# Minibinder design against a Streptomyces STAS domain-containing protein

Target, a STAS domain-containing protein from Streptomyces: MNTQPSARVHSYEERGTFVVVVSGEFDMEEQELLLAAWGEAERRNLPVTAVDLSGVTFGDSSFIHGLSQGWLRHRDSGRKLVLAGPLHPRLEMLLDLTGVLEHFDTVASLADALTDSPEEPAG

Starting minibinder: MRRERERRIFRALSLLVRGEDWREEYPGLDEDEILEGFAEYLREFFPDYPADRFRRRFRRFRR

Computed backbone of the complex, before any changes:
Amino acid sequence: MNTQPSARVHSYEERGTFVVVVSGEFDMEEQELLLAAWGEAERRNLPVTAVDLSGVTFGDSSFIHGLSQGWLRHRDSGRKLVLAGPLHPRLEMLLDLTGVLEHFDTVASLADALTDSPEEPAG
Amino acid sequence: MRRERERRIFRALSLLVRGEDWREEYPGLDEDEILEGFAEYLREFFPDYPADRFRRRFRRFRR
């Protein structure tokens, strides 16, 4: 009996950062939710999007594709995309083994992503 | 068709990462096909994708 839901994606704004929260096991059906979140990030035109991956337990090619699309859109618009952990070990292994993770800016937690504002005080 | 082939390669890779026997589900797919297929896919996004490093990491993971 495996009744766990598929991945969920929701988003909100906090402290001038657009936050995208992803949880569960990500497959093809959830890819459109990520793409919609990237569209909302573009419409809000906030300087930073933080993607909280701490709830993701599995991903396949659709997850990698969704992240790669987000990477391209943010690069093309000059906005920052940050992945926030802690990453589930299986997800981290997938992203690290494939070499995808090294293309993304990562931080240890969503809280850290929210403290990386453009106006960090010196020292 | 293209999506279907990519799905097979990525599912085989996911099984491997989970420590499961991907050869039981995909007996006609060998390791080199997985590595080449995946690298080819990612080069469409990241032109400088380091396929050599991916292969080395893959071998170390298999120890």
């Amino acid at each position: 009996m495996n009744t766990q839901p598929s991945a969920r994606v929701h988003s909100y704004e906090e402290r001038g950062t657009f936050v995208v929260v992803v949880s569960g096991e990500f497959d093809m059906e959830e890819q459109e939710l990520l793409l919609a979140a990237w569209g909302e990030a573009e419409r809000r035109n906030l300087p930073v999007t933080a993607v909280d991956l701490s709830g993701v337990t599995f991903g396949d090619s659709s997850f990698i594709h969704g992240l790669s699309q987000g990477w391209l859109r943010h690069r093309d618009s000059g906005r920052k995309l940050v992945l926030a952990g802690p990453l589930h070990p299986r997800l981290e292994m997938l992203l690290d083994l494939t070499g995808v993770l090294e293309h993304f800016d990562t931080v240890a937690s969503l809280a850290d992503a929210l403290t990386d504002s453009p106006e960090e005080p010196a020292g | 068709m293209r999506r279907e082939r990519e799905r097979r390669i990525f599912r085989a890779l996911s099984l491997l990462v989970r420590g499961e026997d991907w050869r039981e589900e995909y007996p006609g797919l060998d390791e080199d096909e997985i590595l080449e297929g995946f690298a080819e896919y990612l080069r469409e996004f990241f032109p400088d994708y380091p396929a050599d490093r991916f292969r080395r990491r893959f071998r170390r993971f298999r120890r």

All structures and outcomes here are computed predictions, and no binding was measured.

## Step 1: Val17Ile and Phe61His

Val17Ile in the binder's first helix is paired with Phe61His in its third. Predicted outcome: no appreciable change in affinity. One replacement slightly enlarges a branched side chain and the other makes a ring more polar, but the binder cannot be placed reliably on the target before or after. The starting design remains the template, the best design so far and the basis for the next step.

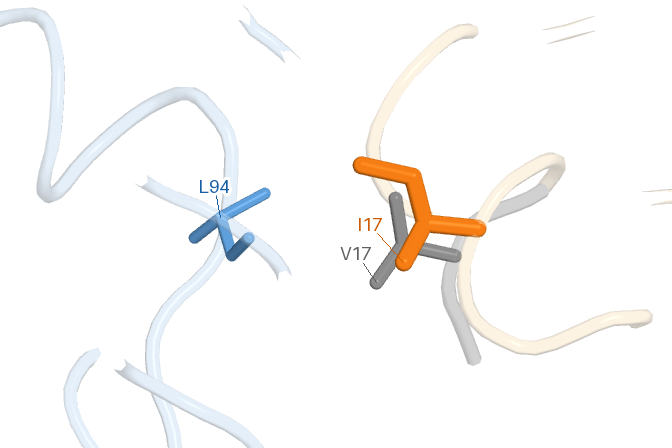
Val17Ile near target Leu94, with the old binder laid onto the new pose, the old side chain in gray, the new one in orange and the target residue in blue. Throughout, dashed lines are the polar contacts of just the one model drawn; the text follows the consensus of the predictions, so the two can differ.

## Step 2: Phe10Leu and Phe61His

The Phe10Leu, Phe61His variant is predicted to bind about as well as the template. Leucine keeps position 10, in the first helix, hydrophobic with less bulk. The binding mode stays uncertain, and neither replacement is kept.

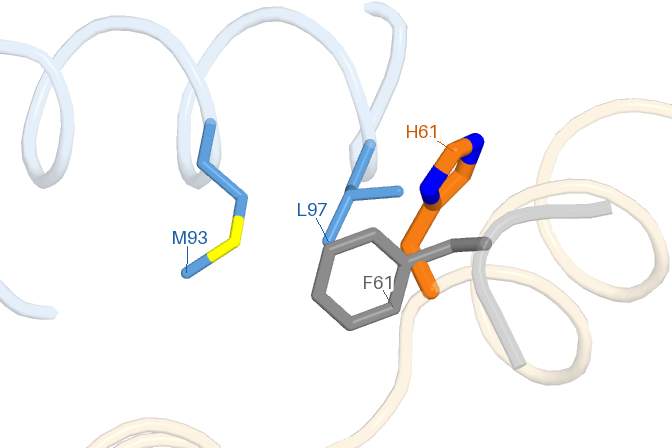
Phe61His beside target Met93 and Leu97.

## Step 3: Phe10Met and Arg18Ala

If Phe10Met with Arg18Ala is tested, it is expected to come out level with the template. The first helix trades a ring for a flexible chain and loses a positive charge, without finding a definite place on the target. Both replacements are dropped.

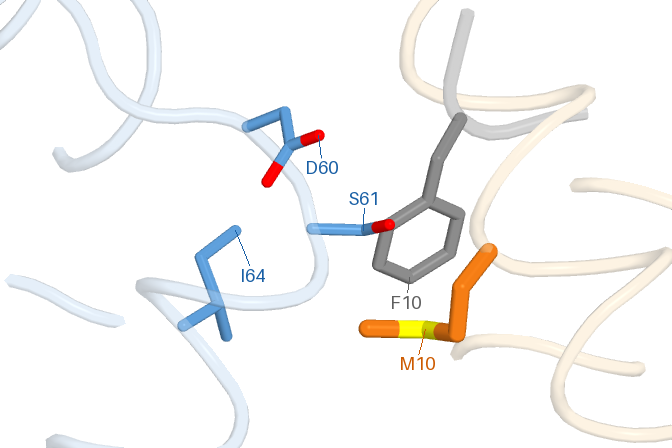
Phe10Met with target Asp60, Ser61 and Ile64.

## Step 4: Val17Ile and Phe58Leu

Predicted binding after the binder replacements Val17Ile and Phe58Leu: essentially unchanged. Each exchanges one hydrophobic side chain for another, in the first and third helices respectively. The docking is still too uncertain to assign contacts, and the template stands.

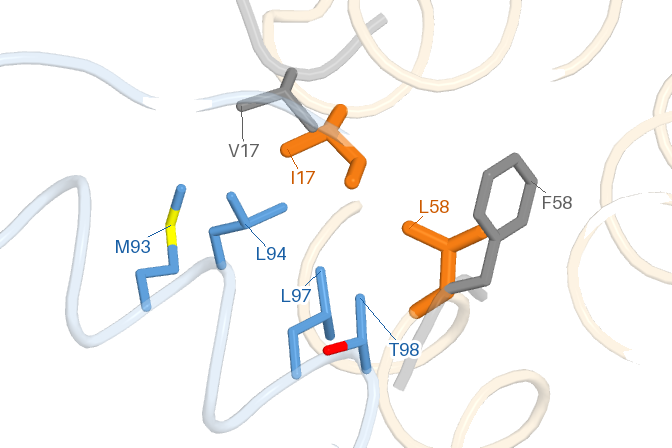
Binder Val17Ile and Phe58Leu near target Met93, Leu94, Leu97 and Thr98, with the old binder laid onto the new pose.

## Step 5: Arg3Glu and Val17Ile

This step combines Arg3Glu and Val17Ile. Predicted outcome: much the same affinity. Reversing a charge early in the first helix while enlarging position 17 leaves the binder's placement unresolved, and neither replacement is carried forward.

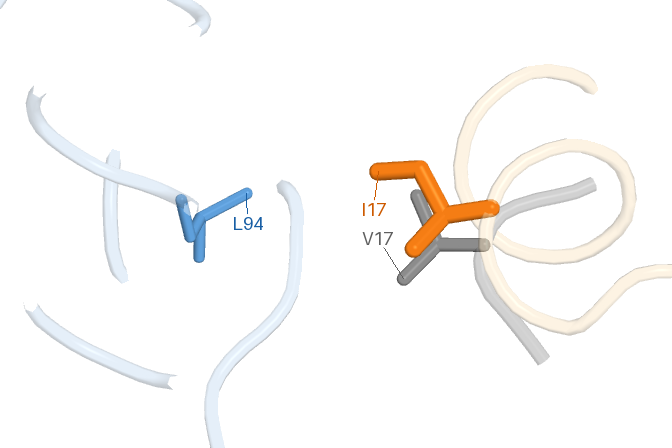
Val17Ile near target Leu94, with the old binder superimposed on the new pose.

## Step 6: Glu4Arg

The Glu4Arg variant is modelled as binding about as well as the template. This reverses a first-helix charge in the opposite direction, from negative to positive, and again no dependable binding mode emerges. Glu4 stays.

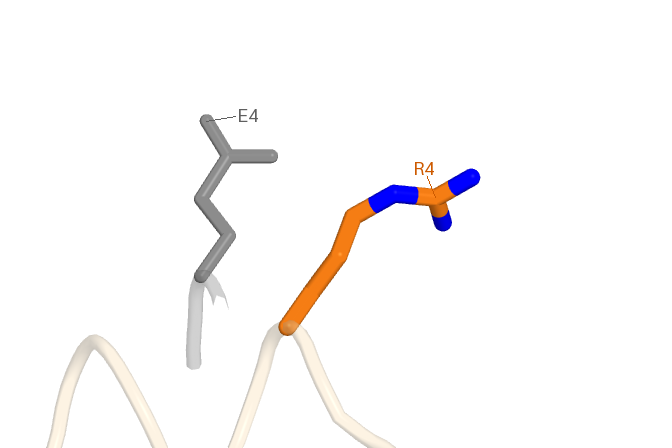
Glu4Arg, with no target residue near enough to draw.

## Step 7: Ser14Ile and Phe58Met

A binder carrying Ser14Ile and Phe58Met is expected to test level with the template. Contacts can be read in this variant: Ile14 in the first helix rests against target Asp60 and Leu94, and Met58 in the third meets target Leu97. They bring no clear predicted advantage, so the pair is set aside.

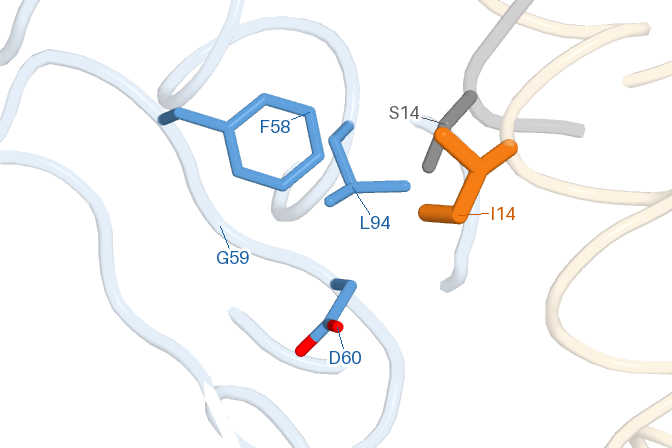
Ser14Ile among target Phe58, Gly59, Asp60 and Leu94.

## Step 8: Arg3Gly and Val17Tyr

Computed binding after Arg3Gly and Val17Tyr: about the same. Where the template has no settled contacts, Tyr17 lies against target Leu94 and hydrogen-bonds to the backbone of target Arg90. Gly3 has no consistent partner. Plausible contacts again fail to lift the design, and the template is unchanged.

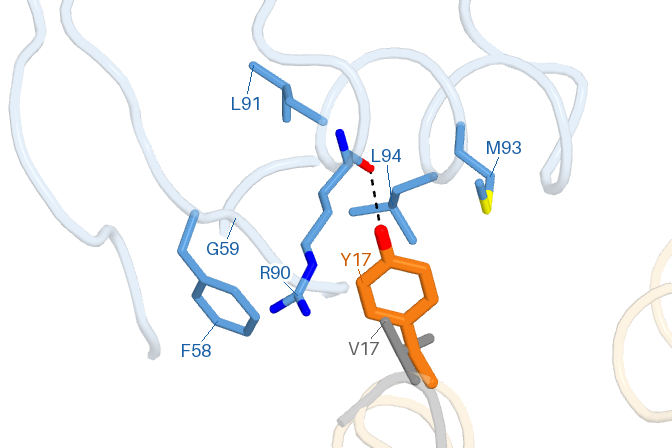
Val17Tyr with target Phe58, Gly59, Arg90, Leu91, Met93 and Leu94, the old binder laid onto the new pose.

## Step 9: Phe10Leu and Tyr49Glu

Phe10Leu is joined by Tyr49Glu, in the loop between the second and third helices. Predicted outcome: a large gain of affinity. The binder now takes a defined position, with Leu10 against target Ser61 and His65, and Glu49 touching and hydrogen-bonding to target His103.

A carboxylate is a good acceptor for a histidine ring NH. Since Phe10Leu brings no gain alongside Phe61His in step 2, Glu49 may matter more, but it is never tried alone and the credit belongs to the pair. Both enter the template.

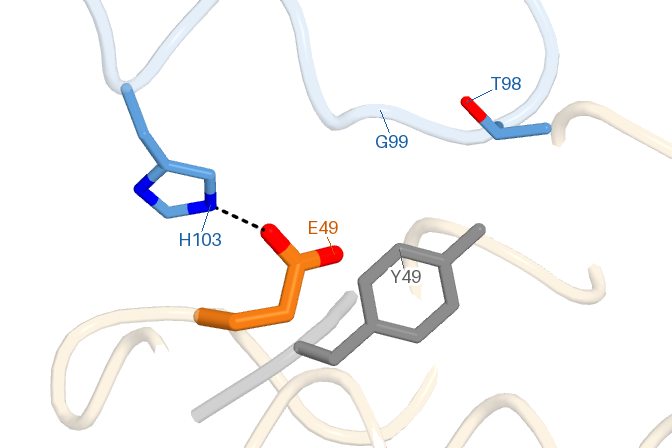
Tyr49Glu with target Thr98, Gly99 and His103.

## Step 10: Arg11Asn and Phe38Ser

The Arg11Asn, Phe38Ser variant is predicted to bind worse than the new template. In the first helix, Arg11 forms a salt bridge with target Asp60, whereas Asn11 hydrogen-bonds to the side chain and backbone of target Ser61. In the second, Phe38 covers target Thr98, whereas Ser38 makes no lasting contact.

Elsewhere, binder Leu13, Ser14 and Val17 pick up contacts, while Leu10 and Tyr41 lose their packing against target His65. The gains probably fail to repay the lost charge pair and packing, though the two replacements cannot be separated. Neither is kept.

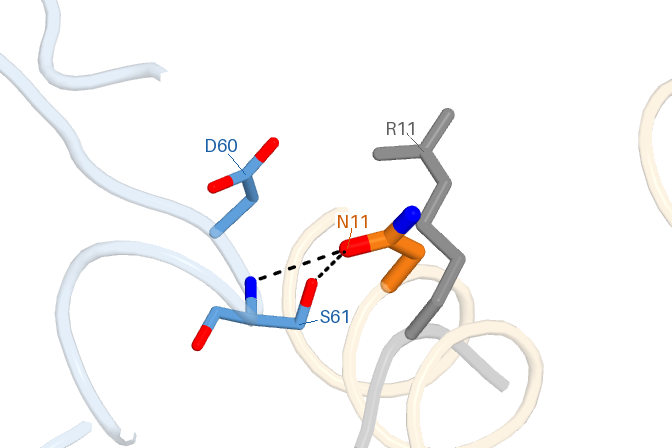
Arg11Asn beside target Asp60 and Ser61.

## Step 11: Tyr41Ala and Arg57Trp

If Tyr41Ala with Arg57Trp is tested, it is expected to fall far behind the template. Tyr41, in the second helix, packs and hydrogen-bonds with target His65 and Ser68. Arg57, in the third, hydrogen-bonds to the backbone of target Asp96, lies along target Leu97 and forms a salt bridge with target Glu102.

The variant can no longer be docked with confidence. Alanine lacks tyrosine's reach and tryptophan lacks arginine's charge, so either or both could be responsible. The template keeps its residues.

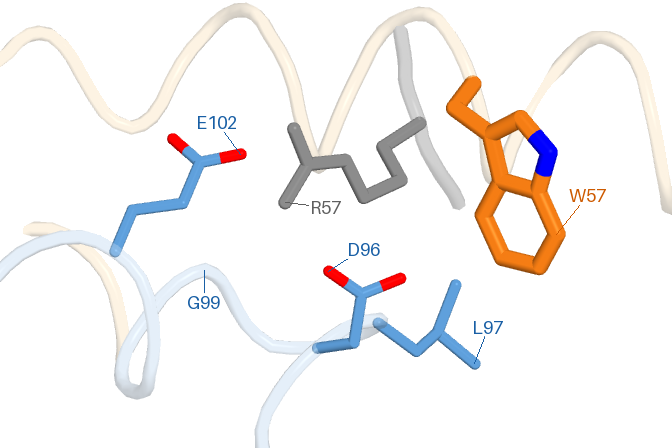
Arg57Trp with target Asp96, Leu97, Gly99 and Glu102, the variant laid onto the earlier design's pose.

## Step 12: Ser14Asp and Tyr41Ile

Predicted binding after Ser14Asp and Tyr41Ile: improved. Ser14 simply rests against target Asp60. Asp14 keeps that contact and adds packing and hydrogen bonds with target Ser61, engaging both backbone and side chain, although its charge sits close to the like charge of Asp60. Ile41 gives up the tyrosine's hydrogen bonds and only grazes target His65.

Packing also shifts: binder Phe46 exchanges target Phe104 for Val100, binder Phe58 reaches target Leu97, and binder Arg18 and Pro47 lose contacts. The bonds to Ser61 may outweigh the repulsion and losses, but neither replacement is isolated. Both join the template.

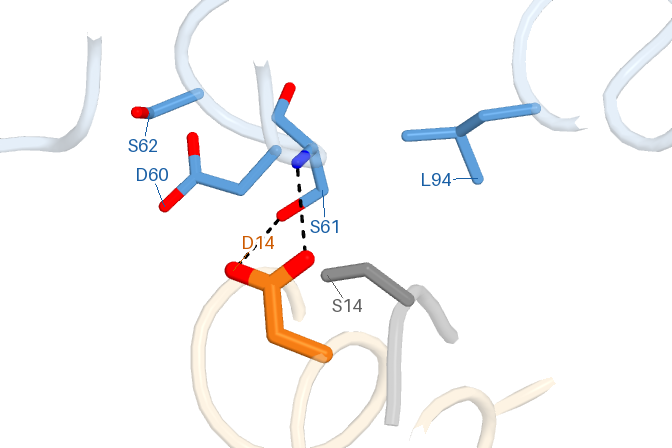
Ser14Asp with target Asp60, Ser61, Ser62 and Leu94.

## Step 13: Phe46Asn

The single replacement is Phe46Asn, in the loop after the second helix. Predicted outcome: a large loss of affinity. Phe46 sits among target Ser68, Trp71, Val100 and His103, bridging two helical stretches. With asparagine there, the binder has no reliable placement. A small polar amide presumably cannot fill this largely aromatic and hydrophobic site, which suggests that Phe46 is an anchor. It is retained.

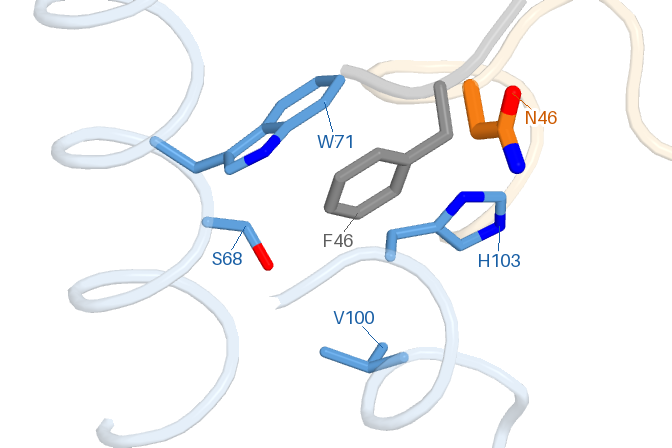
Phe46Asn among target Ser68, Trp71, Val100 and His103.

## Step 14: Phe54Tyr

The Phe54Tyr variant is predicted to bind far worse. Phe54, in the third helix, presses against target Leu97 and Thr98, and adding a hydroxyl is enough to make the whole binding mode uncertain. A likely reading is that the site offers neither room nor a hydrogen-bond partner at the ring's tip. Phe54 stays.

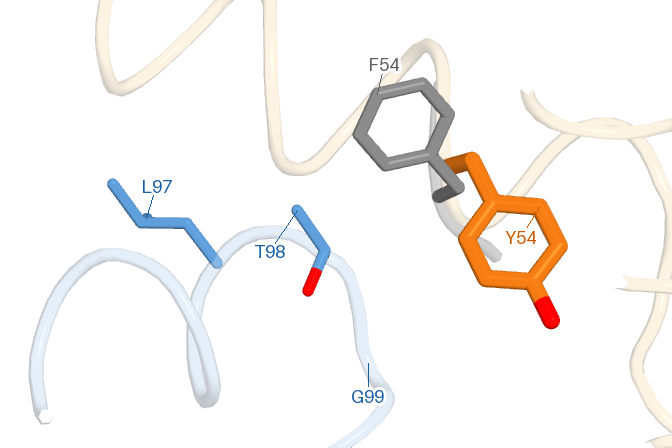
Phe54Tyr beside target Leu97, Thr98 and Gly99.

## Step 15: Phe45Trp and Phe61His

If Phe45Trp with Phe61His is tested, it is expected to come out far ahead of the template. Phe45, in the second helix, contacts target His65, Ser68, Gln69 and Leu72. Trp45 keeps the first two and exchanges the others for target Ile64. At binder position 61, phenylalanine touches target Met93 and Leu97, while histidine keeps Leu97 and hydrogen-bonds to target Asp96.

The binder's loop gains too, as Phe46 recovers target Phe104 and Pro47 recovers target Trp71, although Leu10 in the first helix loses some contact. The broad indole may seat this region better while histidine suits its acidic neighbour, but this step alone cannot divide the credit. Both are carried forward.

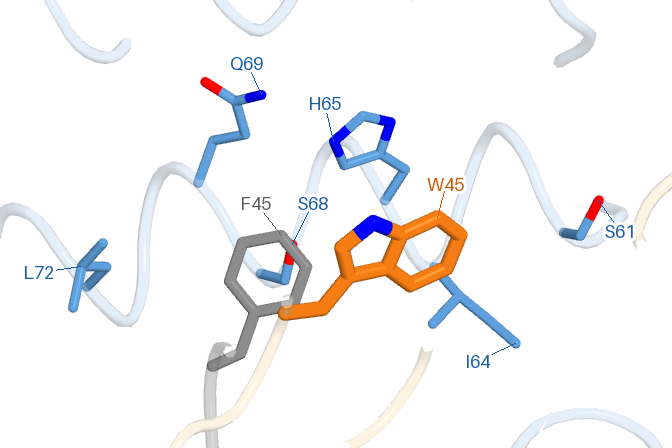
Phe45Trp with target Ser61, Ile64, His65, Ser68, Gln69 and Leu72.

## Step 16: Glu6Arg

Modelled binding after Glu6Arg: improved. Neither residue at this first-helix position holds a steady contact with the target, and the only addition is binder Arg18 settling against target Phe58. The contacts do not clearly explain the gain, although a more positive binder may suit this acidic target. Arg6 enters the template.

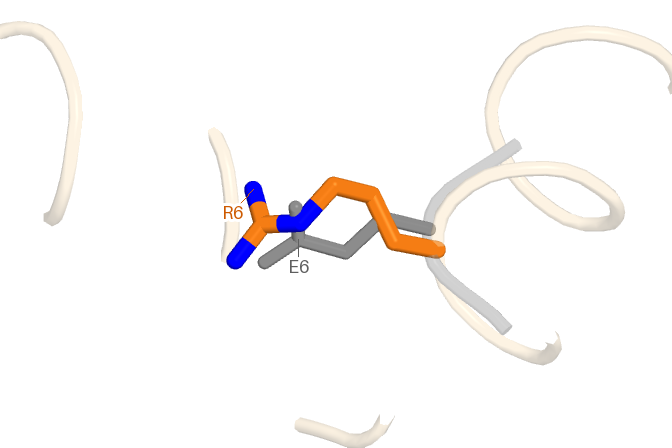
Glu6Arg, with no target residue near enough to draw.

## Step 17: Trp45Phe

Trp45Phe restores the original residue at this position. Predicted outcome: a large loss of affinity. The smaller ring leaves target Ile64 and returns to target Gln69 and Leu72. Binder Pro47 loses target Trp71 and binder Arg18 loses target Phe58, and new contacts from binder Arg6, Arg7 and Leu10 evidently do not compensate.

With His61 still present, this step isolates the value of tryptophan, even though phenylalanine touches more of the target's residues. Where the ring sits seems to matter more than how widely it reaches. Trp45 is kept.

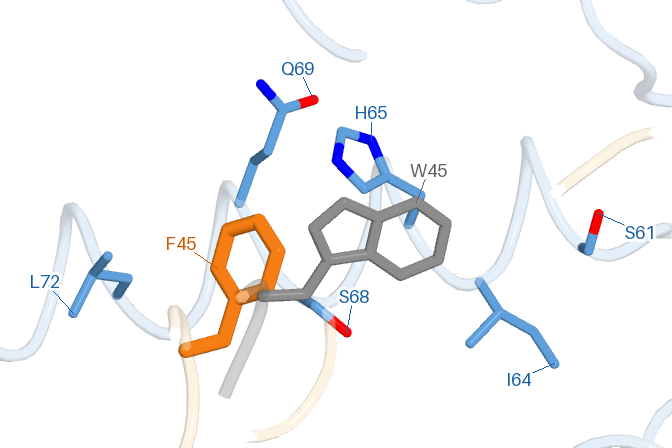
Trp45Phe with target Ser61, Ile64, His65, Ser68, Gln69 and Leu72.

## Step 18: Leu16Met and Trp45Phe

The Leu16Met, Trp45Phe variant is predicted to bind far worse than the template. Position 16, in the first helix, has no regular target partner as leucine or methionine. Phe45 shifts as in step 17, Pro47 again parts from target Trp71, and binder Arg53 loses its packing against target Glu102. Removing the tryptophan probably accounts for the result, and both replacements are discarded.

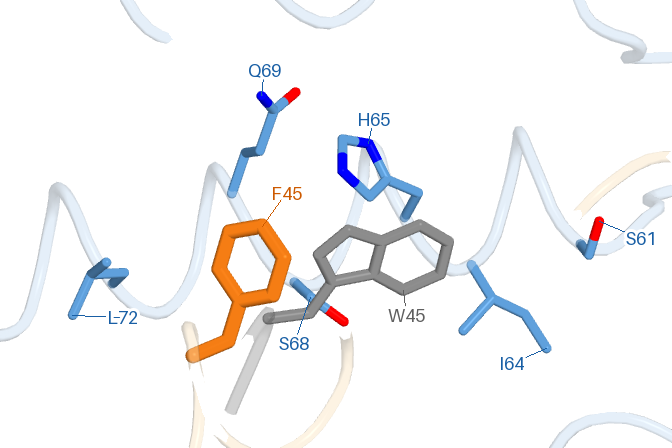
Trp45Phe in the double variant, with target Ser61, Ile64, His65, Ser68, Gln69 and Leu72.

## The resulting design

The best design overall is the template set in step 16: MRRERRRRILRALDLLVRGEDWREEYPGLDEDEILEGFAEILREWFPDEPADRFRRRFRRHRR

It carries Glu6Arg, Phe10Leu, Ser14Asp, Tyr41Ile, Phe45Trp, Tyr49Glu and Phe61His. It is predicted to bind far better than the starting design, with a confidently modelled interface.

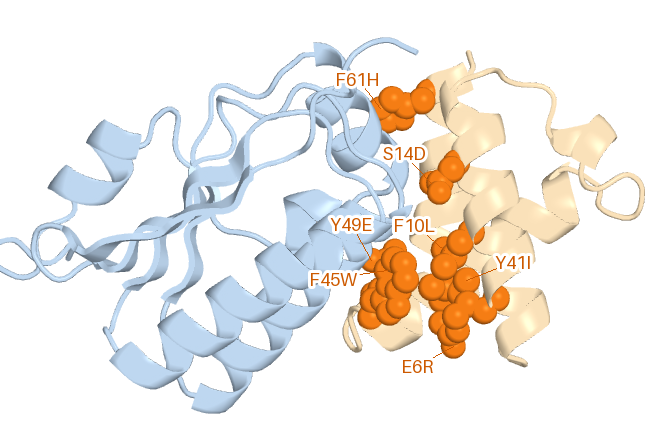
The whole final complex, with the target in pale blue, the binder in pale orange and the side chains that differ from the start as orange spheres.

## What this target wants from a binder

The predictions favor an aromatic core: binder Trp45 against target Ile64, His65 and Ser68, binder Phe46 in the site around target Trp71 and Val100, and binder Phe54 on target Thr98. Single replacements support all three. Binder Val17 and Phe58 add hydrophobic cover over target Leu97, as Phe38 does over target Thr98 and Pro47 over target Trp71.

Around that core, the favored design matches the target's polar groups. Binder Arg53 and Arg57 pair with target Glu102, and Arg57 and His61 engage target Asp96. In the binder's loop, Asp48 pairs with target Arg75 and Glu49 hydrogen-bonds to target His103. In the first helix, Leu10 packs against target Ser61 and Asp14 hydrogen-bonds to it. These preferences are less certain, because they rest on paired replacements or on contacts alone. Arginine is also favored over glutamate at binder position 6, without a steady contact.

The predictions argue against shrinking Trp45 to phenylalanine, putting a small polar residue at 46 or adding a hydroxyl at 54. They also disfavor the joint loss of Arg11 and Phe38, and Tyr41Ala combined with Arg57Trp, although Tyr41 gives way to isoleucine in the best design.